Shaping a minibinder against a Tat signal domain protein

A tryptophan sits near the start of our target, on a helical stretch rich in leucine, alanine and methionine. Nearby lie a serine-rich loop and a scatter of aspartates. The target is a Tat pathway signal sequence domain protein from Acetobacteraceae, and we approach it with a helical minibinder of 90 residues. Every structure and outcome here is a model's prediction, and none comes from an experiment.

Here is the target: MFRPSSPCLPPSAPRTGQWRCALQGLRAVMVAMAVCPWPIMGAHARPDRGATVILAQHPGTELDRQAHLLQAQDLGDAHARGEHPVVLTASGPLSDHPGDMALFVQLQSPSLCGSAGCSTSVFLRRGTRWTQVLDSLSGPVRIMPQAHGGMHDLVVDDGDRWIWNGTTYADTQATSAPSATAQ

And here is the starting binder: GEEDKERMKELFKEFLDLLIIMAERMARGEDSGLDEDFEEVFEEMYEIFAKAPEKVFLGKYHQLRRLFRKRDVVRMFDTLFQLYVLYIEQ

Predicted starting complex, target first:
Amino acid sequence: MFRPSSPCLPPSAPRTGQWRCALQGLRAVMVAMAVCPWPIMGAHARPDRGATVILAQHPGTELDRQAHLLQAQDLGDAHARGEHPVVLTASGPLSDHPGDMALFVQLQSPSLCGSAGCSTSVFLRRGTRWTQVLDSLSGPVRIMPQAHGGMHDLVVDDGDRWIWNGTTYADTQATSAPSATAQ
Amino acid sequence: GEEDKERMKELFKEFLDLLIIMAERMARGEDSGLDEDFEEVFEEMYEIFAKAPEKVFLGKYHQLRRLFRKRDVVRMFDTLFQLYVLYIEQ
């Protein structure tokens, strides 16, 4: 037996679970709501902002079961630290192909979340197989009406746009545009 | 492996040194001028994190890259520390 579980490794750090996830900044309060009455509500001729992905717990559903399987390594590691992440899921129209399914998964626990938020992973099912198409996103996620290669753009937080490259969203760290773009 | 962990420790030190310089220059209202230096460290971190089966490492890595583009130095410090704890002290 040479791979003991690691319960005996003395943790050099105290449990990292002292702090909760960063709060989601959901303060869109353009409620400038003079909503009350009637016609003062402005015309909403604004550019399309996309559809916000609403993550929630859906225990017992097939997508929830798939989320637990797809995140098994991260969940196992968190459990080894004594944490029990909350698993949040959502589905949404990421692909233009009607047989495809998208699954957004967020794990919430003290060590998996921070001041920049919790990360949301994105998986795509084509046919019978799930593929991870984005490793993680932090912050609120919106599915945009614009698409590239049949896959809708994702906007994270306040403007981090991710564009399908033919295979995945996850390789956008490269600086593709010249830095001195227009002002 | 253990080689990757030791290499990552060095990369964390390099990243932290760059981040301190960036923070000081930005506090003076200057352009950091460190984009290529940071990119070299980011590329090496990616090579190591991409080998790990835990998805959290690449997730935090991508978060760190986005914070760098935003010049959000405070959140970069926090995210780097979280990555260190998760990868090194695990």
């Amino acid at each position: 037996m040479f791979r003991p579980s690691s319960p005996c490794l003395p943790p050099s750090a105290p449990r990292t679970g002292q702090w909760r996830c960063a709060l989601q900044g959901l303060r869109a309060v353009m409620v400038a709501m003079a909503v009350c009455p009637w016609p003062i509500m402005g015309a909403h001729a604004r550019p399309d902002r996309g559809a916000t992905v609403i993550l929630a717990q859906h225990p017992g559903t097939e997508l929830d079961r798939q989320a637990h399987l797809l995140q098994a390594q991260d969940l196992g590691d968190a459990h080894a630290r004594g944490e029990h992440p909350v698993v949040l899921t959502a589905s949404g129209p990421l692909s233009d192909h009607p047989g495809d399914m998208a699954l957004f998964v967020q794990l919430q626990s003290p060590s998996l979340c921070g001041s920049a938020g919790c990360s949301t992973s994105v998986f795509l099912r084509r046919g019978t197989r799930w593929t991870q198409v984005l490793d993680s996103l932090s912050g609120p996620v919106r599915i945009m009406p614009q698409a590239h290669g049949g896959m809708h753009d994702l906007v994270v937080d306040d403007g981090d746009r991710w564009i399908w490259n033919g295979t995945t969203y996850a390789d956008t760290q490269a600086t593709s545009a010249p830095s001195a773009t227009a002002q | 492996g253990e080689e990757d962990k030791e290499r990552m420790k060095e990369l964390f030190k390099e990243f932290l040194d760059l981040l301190i310089i960036m923070a000081e220059r930005m506090a003076r209202g200057e352009d950091s001028g460190l984009d290529e230096d940071f990119e070299e460290v980011f590329e090496e971190m990616y090579e190591i994190f991409a080998k790990a089966p835990e998805k959290v490492f690449l997730g935090k890595y991508h978060q760190l890259r986005r914070l760098f583009r935003k010049r959000d130095v405070v959140r970069m410090f926090d995210t780097l520390f979280q990555l260190y704890v998760l990868y090194i002290e695990q």

At the outset, the binder's third and fourth helices lie against the target's loop around S111 to A116, while binder R66 and K70 pair with target D160 and D157. Each variant is made from the best design so far, which we call the template. Mutations are always in the binder.

We begin with K60Y, on the third helix, where the lysine only grazes target residues S111 to G114. Predicted engagement of the target wanes, and we keep the starting design. The model cannot place this variant with confidence, perhaps because a rigid ring suits the loop less well than a flexible, charged chain.

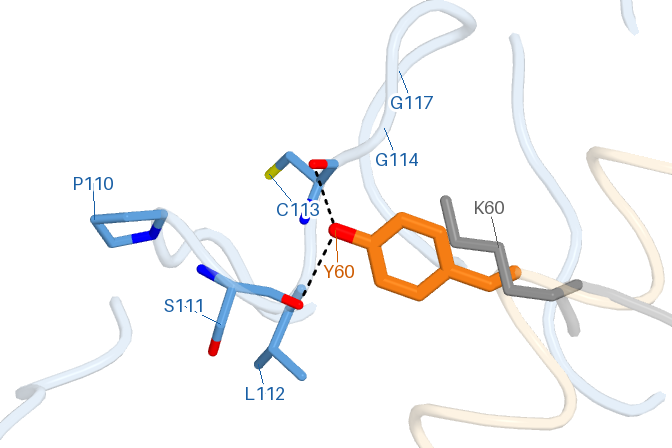
K60Y beside target residues P110 to G114, with the old side chain in gray, the new one in orange and the target's residues in blue. Dashes in these pictures mark polar contacts in a single prediction; some don't hold up in repeat predictions, and the text doesn't count them.

E44K/Y46N alters two positions on the second helix, neither in steady contact with the target. The change is predicted to help binding, and it becomes the template. The new residues also stay clear of the target, but the pose shifts: binder E54 gains a salt bridge to target R81, and binder Q63 loses its hydrogen bond to target S138. A less negative binder might suit this acidic site, though the contacts do not explain the gain.

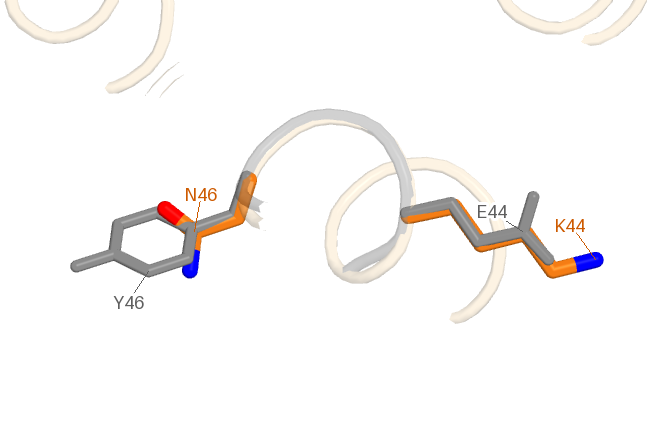
E44K/Y46N, with the earlier binder laid onto the variant's pose and no target residue near enough to draw.

In E39D/V56T, the glutamate brushes target S176, while the valine, on the third helix, rests against target L112. Judged against the template, the pair confers greatly diminished predicted binding, with no reliable pose. Threonine has nearly the shape of valine but trades a methyl for a hydroxyl, which may spoil a greasy contact. E39D could share the blame.

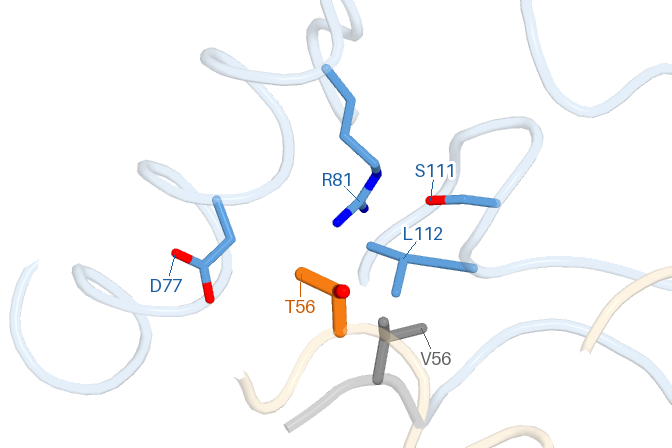
V56T near target S111 and L112, with the variant laid onto the template's pose.

E43Y/Q63Y replaces a glutamate with no lasting contact and a glutamine that leans on target A116. Modelled engagement falls steeply, and the binder finds no settled position. A tyrosine at 63 may be too bulky against the loop, but the two mutations are not separated.

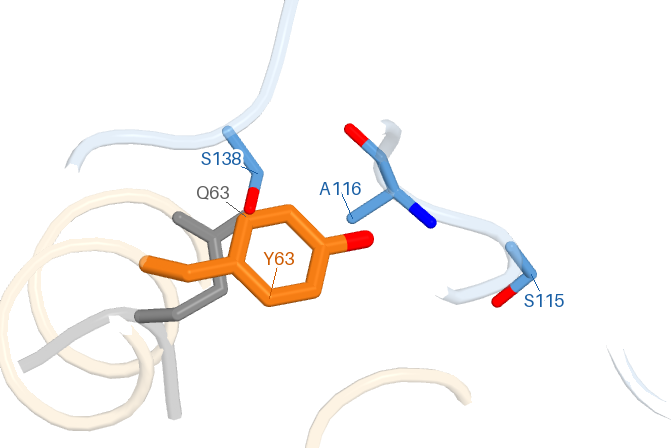
Q63Y near target S115, A116 and S138, with the variant laid onto the template's pose.

Now consider R69Y/K70Y. The arginine lies against target Q173 and A174 and hydrogen bonds to the Q173 backbone, while the lysine forms salt bridges with target D157, D158 and D160. The change badly hurts predicted binding and leaves the pose uncertain. The likely reason is that tyrosines offer no positive charge to this cluster of carboxylates.

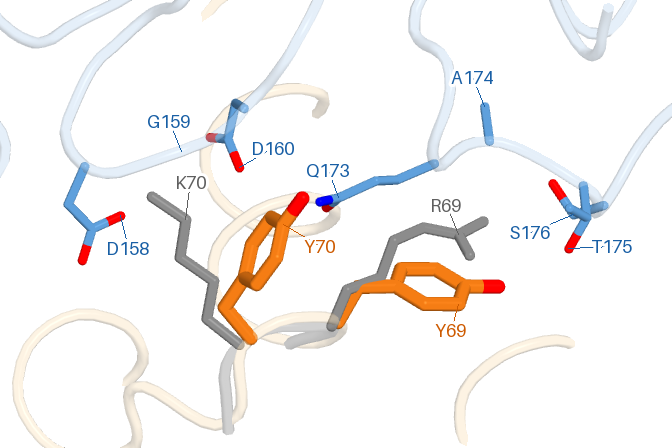
R69Y/K70Y near target D158, D160, Q173 and A174, with the variant laid onto the template's pose.

P53K/K60L takes a loop proline whose backbone hydrogen bonds to target Q73, and a lysine that now hydrogen bonds to the backbone of target S111. Against the template, computed binding is much weaker, and no dependable pose emerges. A leucine side chain cannot donate that hydrogen bond, and removing the proline may also loosen the binder's loop.

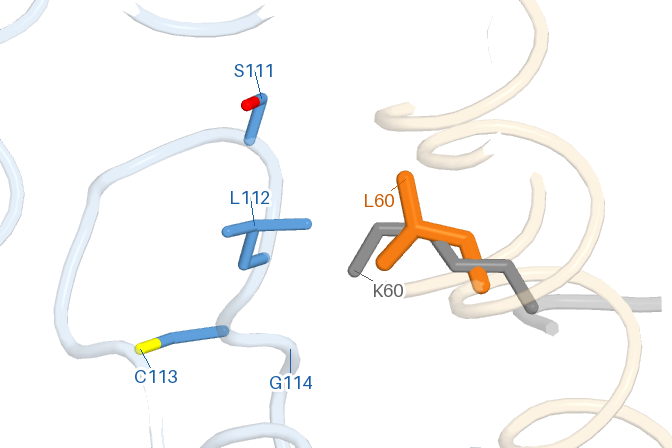
K60L beside target S111, L112, C113 and G114.

V56I/F81Y changes the valine on target L112 and a fourth-helix phenylalanine with no steady partner. Predicted engagement intensifies, and we carry both mutations forward. In a shifted pose, I56 reaches target S111 as well as L112, while Y81 still has no regular contact. Binder E54 loses its bridge to target R81 but also escapes the like charge of target D77. The larger hydrophobic side chain plausibly fills the space better, although we cannot credit it alone.

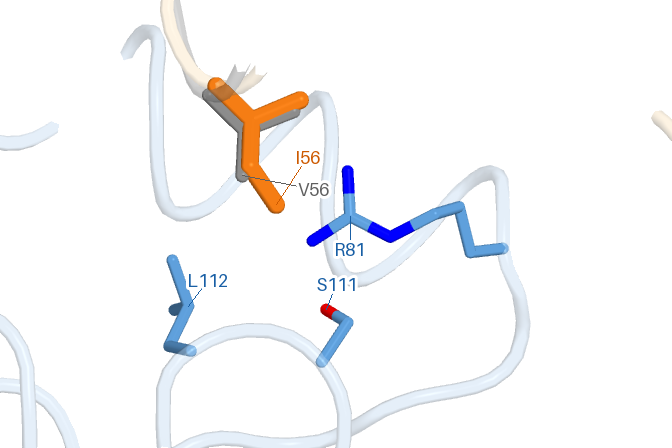
V56I beside target R81, S111 and L112.

G59R puts a side chain on a third-helix glycine that has no steady contact. The change is predicted to help binding greatly, and this is our new template. The arginine forms salt bridges with target D74 and D135 and lies against S136. The pose moves, bringing L16 and A23 of the binder's first helix onto target A22 and V29. In exchange, binder K55 lets go of target D74, I56 leaves target L112, and E54 is again near target D77. We can credit this single mutation, and it probably works because a long, positive side chain spans the gap to both aspartates.

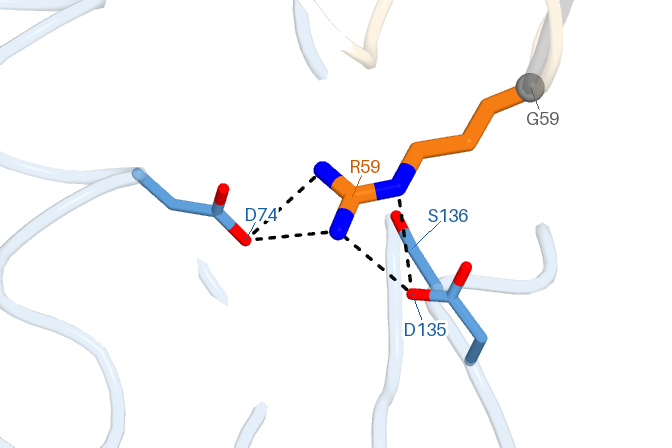
G59R with target D74, D135 and S136, the earlier binder laid onto the variant's pose.

R75K/Y81A concerns the fourth helix. The arginine touches target A116 and pairs with D157, and the tyrosine by now rests on our opening tryptophan, target W19. Relative to the template, predicted binding is greatly diminished. K75 keeps the arginine's contacts and adds target S115, but A81 no longer reaches W19. The pose shifts, and binder L16, A23 and V74 come away from target A22, V29 and M30. Loss of the ring seems the likelier cause, though it is not tested alone.

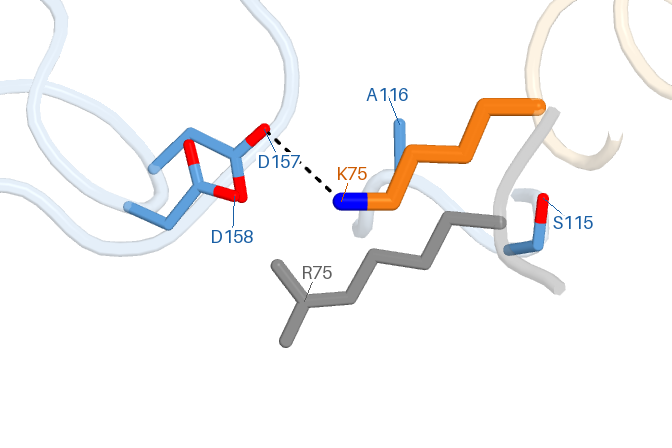
R75K beside target S115, A116, D157 and D158.

On the same helix, D78A/L86M replaces an aspartate that hydrogen bonds to target S115 and a leucine that sits against target S111. Computed engagement drops sharply, with no convincing pose. An alanine side chain cannot accept the serine's hydrogen bond, and methionine is floppier than leucine, so either could weaken the hold on the loop.

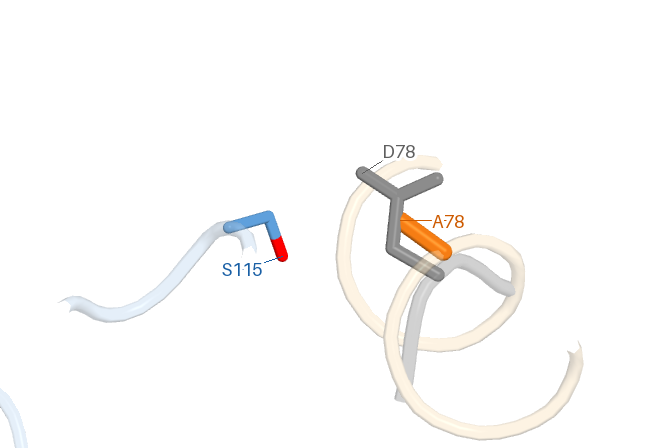
D78A beside target S115.

Q82R changes a fourth-helix glutamine that hydrogen bonds to the backbone of target C113. This hurts predicted binding severely, and the model cannot settle on a pose. Arginine can donate hydrogen bonds too, so the loss suggests that the length and shape of the amide side chain matter here.

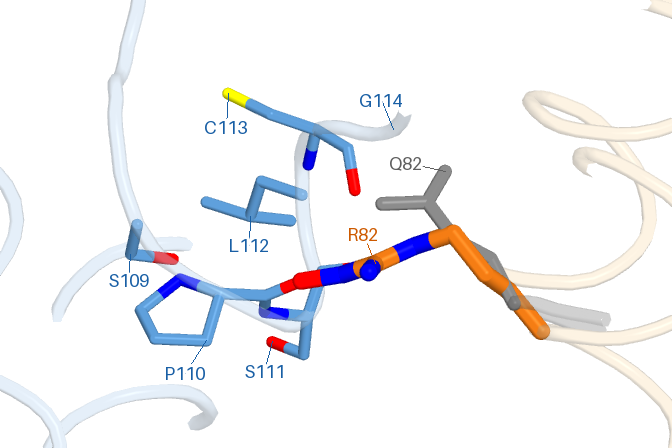
Q82R beside target residues S109 to G114.

R59E/V73A alters the arginine bridging target D74 and D135, and a valine nestled against target L26. Judged against the template, it confers far weaker modelled binding. E59 still touches target S136 but makes neither salt bridge, and A73 hardly reaches L26. Binder K55 and R66 pick up bridges to target D74 and D160, without making good the loss. An acid facing aspartates is probably repelled, and thinner packing may add to the cost.

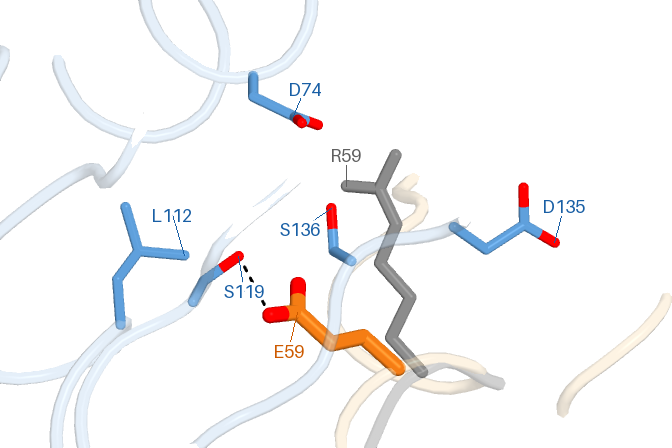
R59E among target D74, D135 and S136.

With Q82F, we return to the glutamine bonded to the backbone of target C113. Predicted engagement wanes markedly. The ring lies on target G114 but offers no hydrogen bond. Binder R69 gains contact with target A174, while K60 loses its bond to target S111 and the first helix slips off target A22 and V29. Together with Q82R, this points to a position that needs a compact polar side chain.

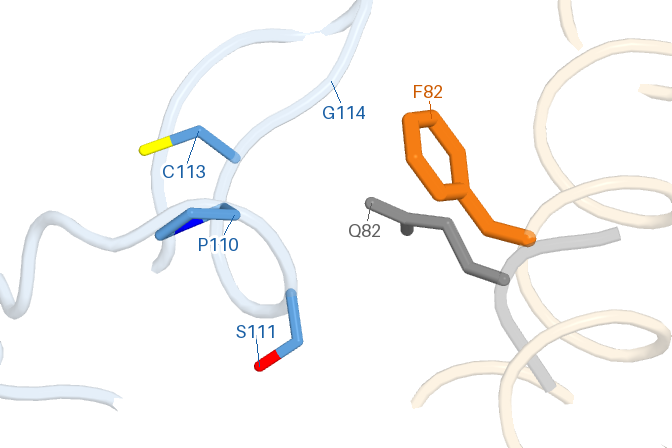
Q82F beside target P110, S111, C113 and G114.

In K13R/F77M, the first-helix lysine skims target P11, S12 and Q18, and the phenylalanine packs among target W19, A22, L23 and L26. The change is about neutral for predicted binding, so the template stays. R13 hydrogen bonds to the backbone of target S12, M77 keeps the ring's partners, and binder A23 loses target V29. Hydrophobic bulk at 77 may be enough without a ring, unless the two mutations offset each other.

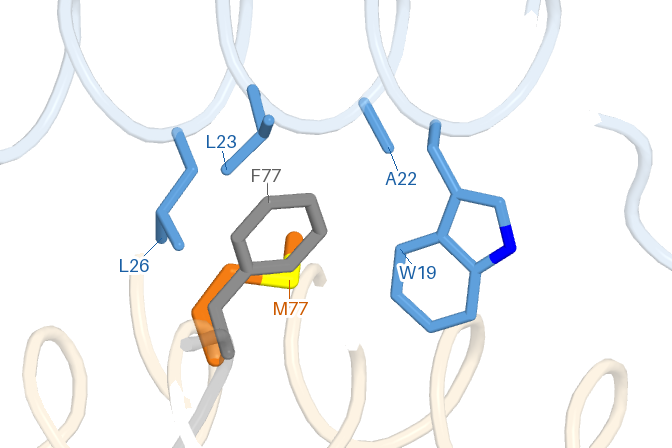
F77M among target W19, A22, L23 and L26.

I56D/V73I changes the isoleucine on target S111 and the valine on target L26. Compared with the template, expected binding is greatly reduced, and the pose is unresolved. As with threonine earlier, a polar group at 56 may fit poorly where a hydrophobic one has packed. The extra carbon at 73 could also crowd the target's helix.

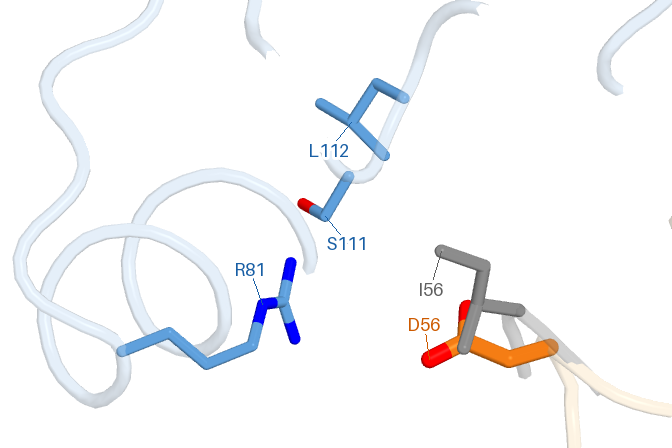
I56D near target R81, S111 and L112.

E24T/Q63V replaces two residues at the fringe: the glutamate just reaches target V29, and the glutamine just reaches target A116 and S138. Predicted engagement declines. T24 has no steady contact, and V63 remains as marginal as the glutamine. The pose shifts, taking the first helix off target A22 and V29 and breaking the bridge from binder K70 to target D158. The slight contacts of the mutated residues do not explain this.

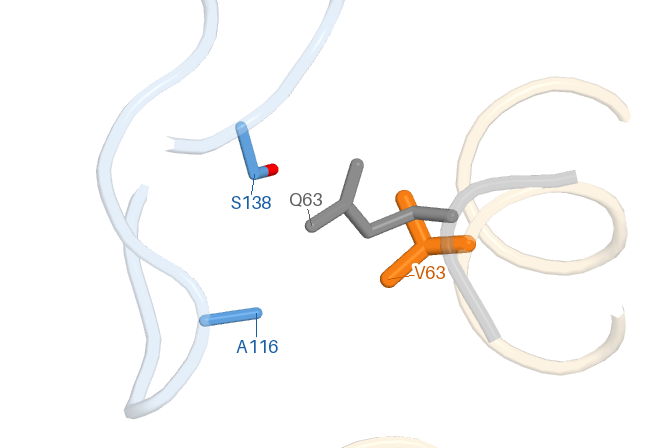
Q63V beside target A116 and S138.

D35Y/K60L pairs a second-helix aspartate that has no regular partner with the lysine bonded to the backbone of target S111. The change is predicted to hurt binding heavily. Neither new residue holds a contact, and a regained hydrogen bond from binder Q63 to target S138 does not compensate. Every variant that replaces K60 fares worse, which suggests that the loop favors its amino group.

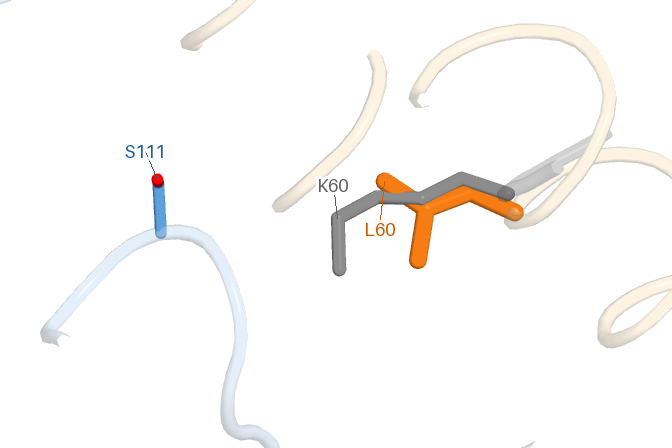
K60L beside target S111.

The best design overall is therefore the template carrying E44K/Y46N/V56I/G59R/F81Y. Its modelled interface is confident, and it is predicted to bind far better than the starting design.

Here is its sequence: GEEDKERMKELFKEFLDLLIIMAERMARGEDSGLDEDFEEVFEKMNEIFAKAPEKIFLRKYHQLRRLFRKRDVVRMFDTLYQLYVLYIEQ

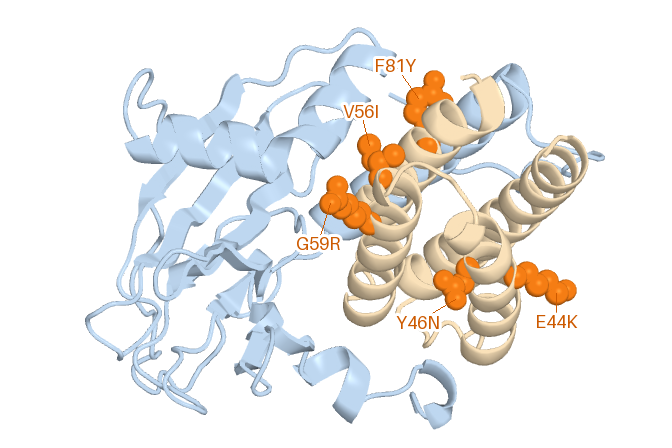
The final complex, with the target in pale blue, the binder in pale orange and the side chains that differ from the start as orange spheres.

So what does this target want? The predictions favor positive charge facing its aspartates. The clearest case is binder R59, reaching target D74 and D135. Binder K70 and R75 serve the cluster around target D157, and R69 pairs with target D171.

Along the target's S111 to A116 loop, they favor well-fitted hydrogen bonding groups, namely binder K60, D78 and Q82, flanked by hydrophobic I56 and L86. On the target's helix from W19 to M30, they favor hydrophobic packing: a ring at binder position 81, phenylalanine or perhaps methionine at 77, and valine at 73, supported by V74, L80, Y84 and the first helix.

The predictions argue against replacing Q82 with a longer or aromatic side chain, and against giving up K60. With less certainty, because these mutations come in pairs, they also disfavor an acid at 59, a polar residue at 56, tyrosines at 69 and 70, and trimming 73 or 81 to alanine.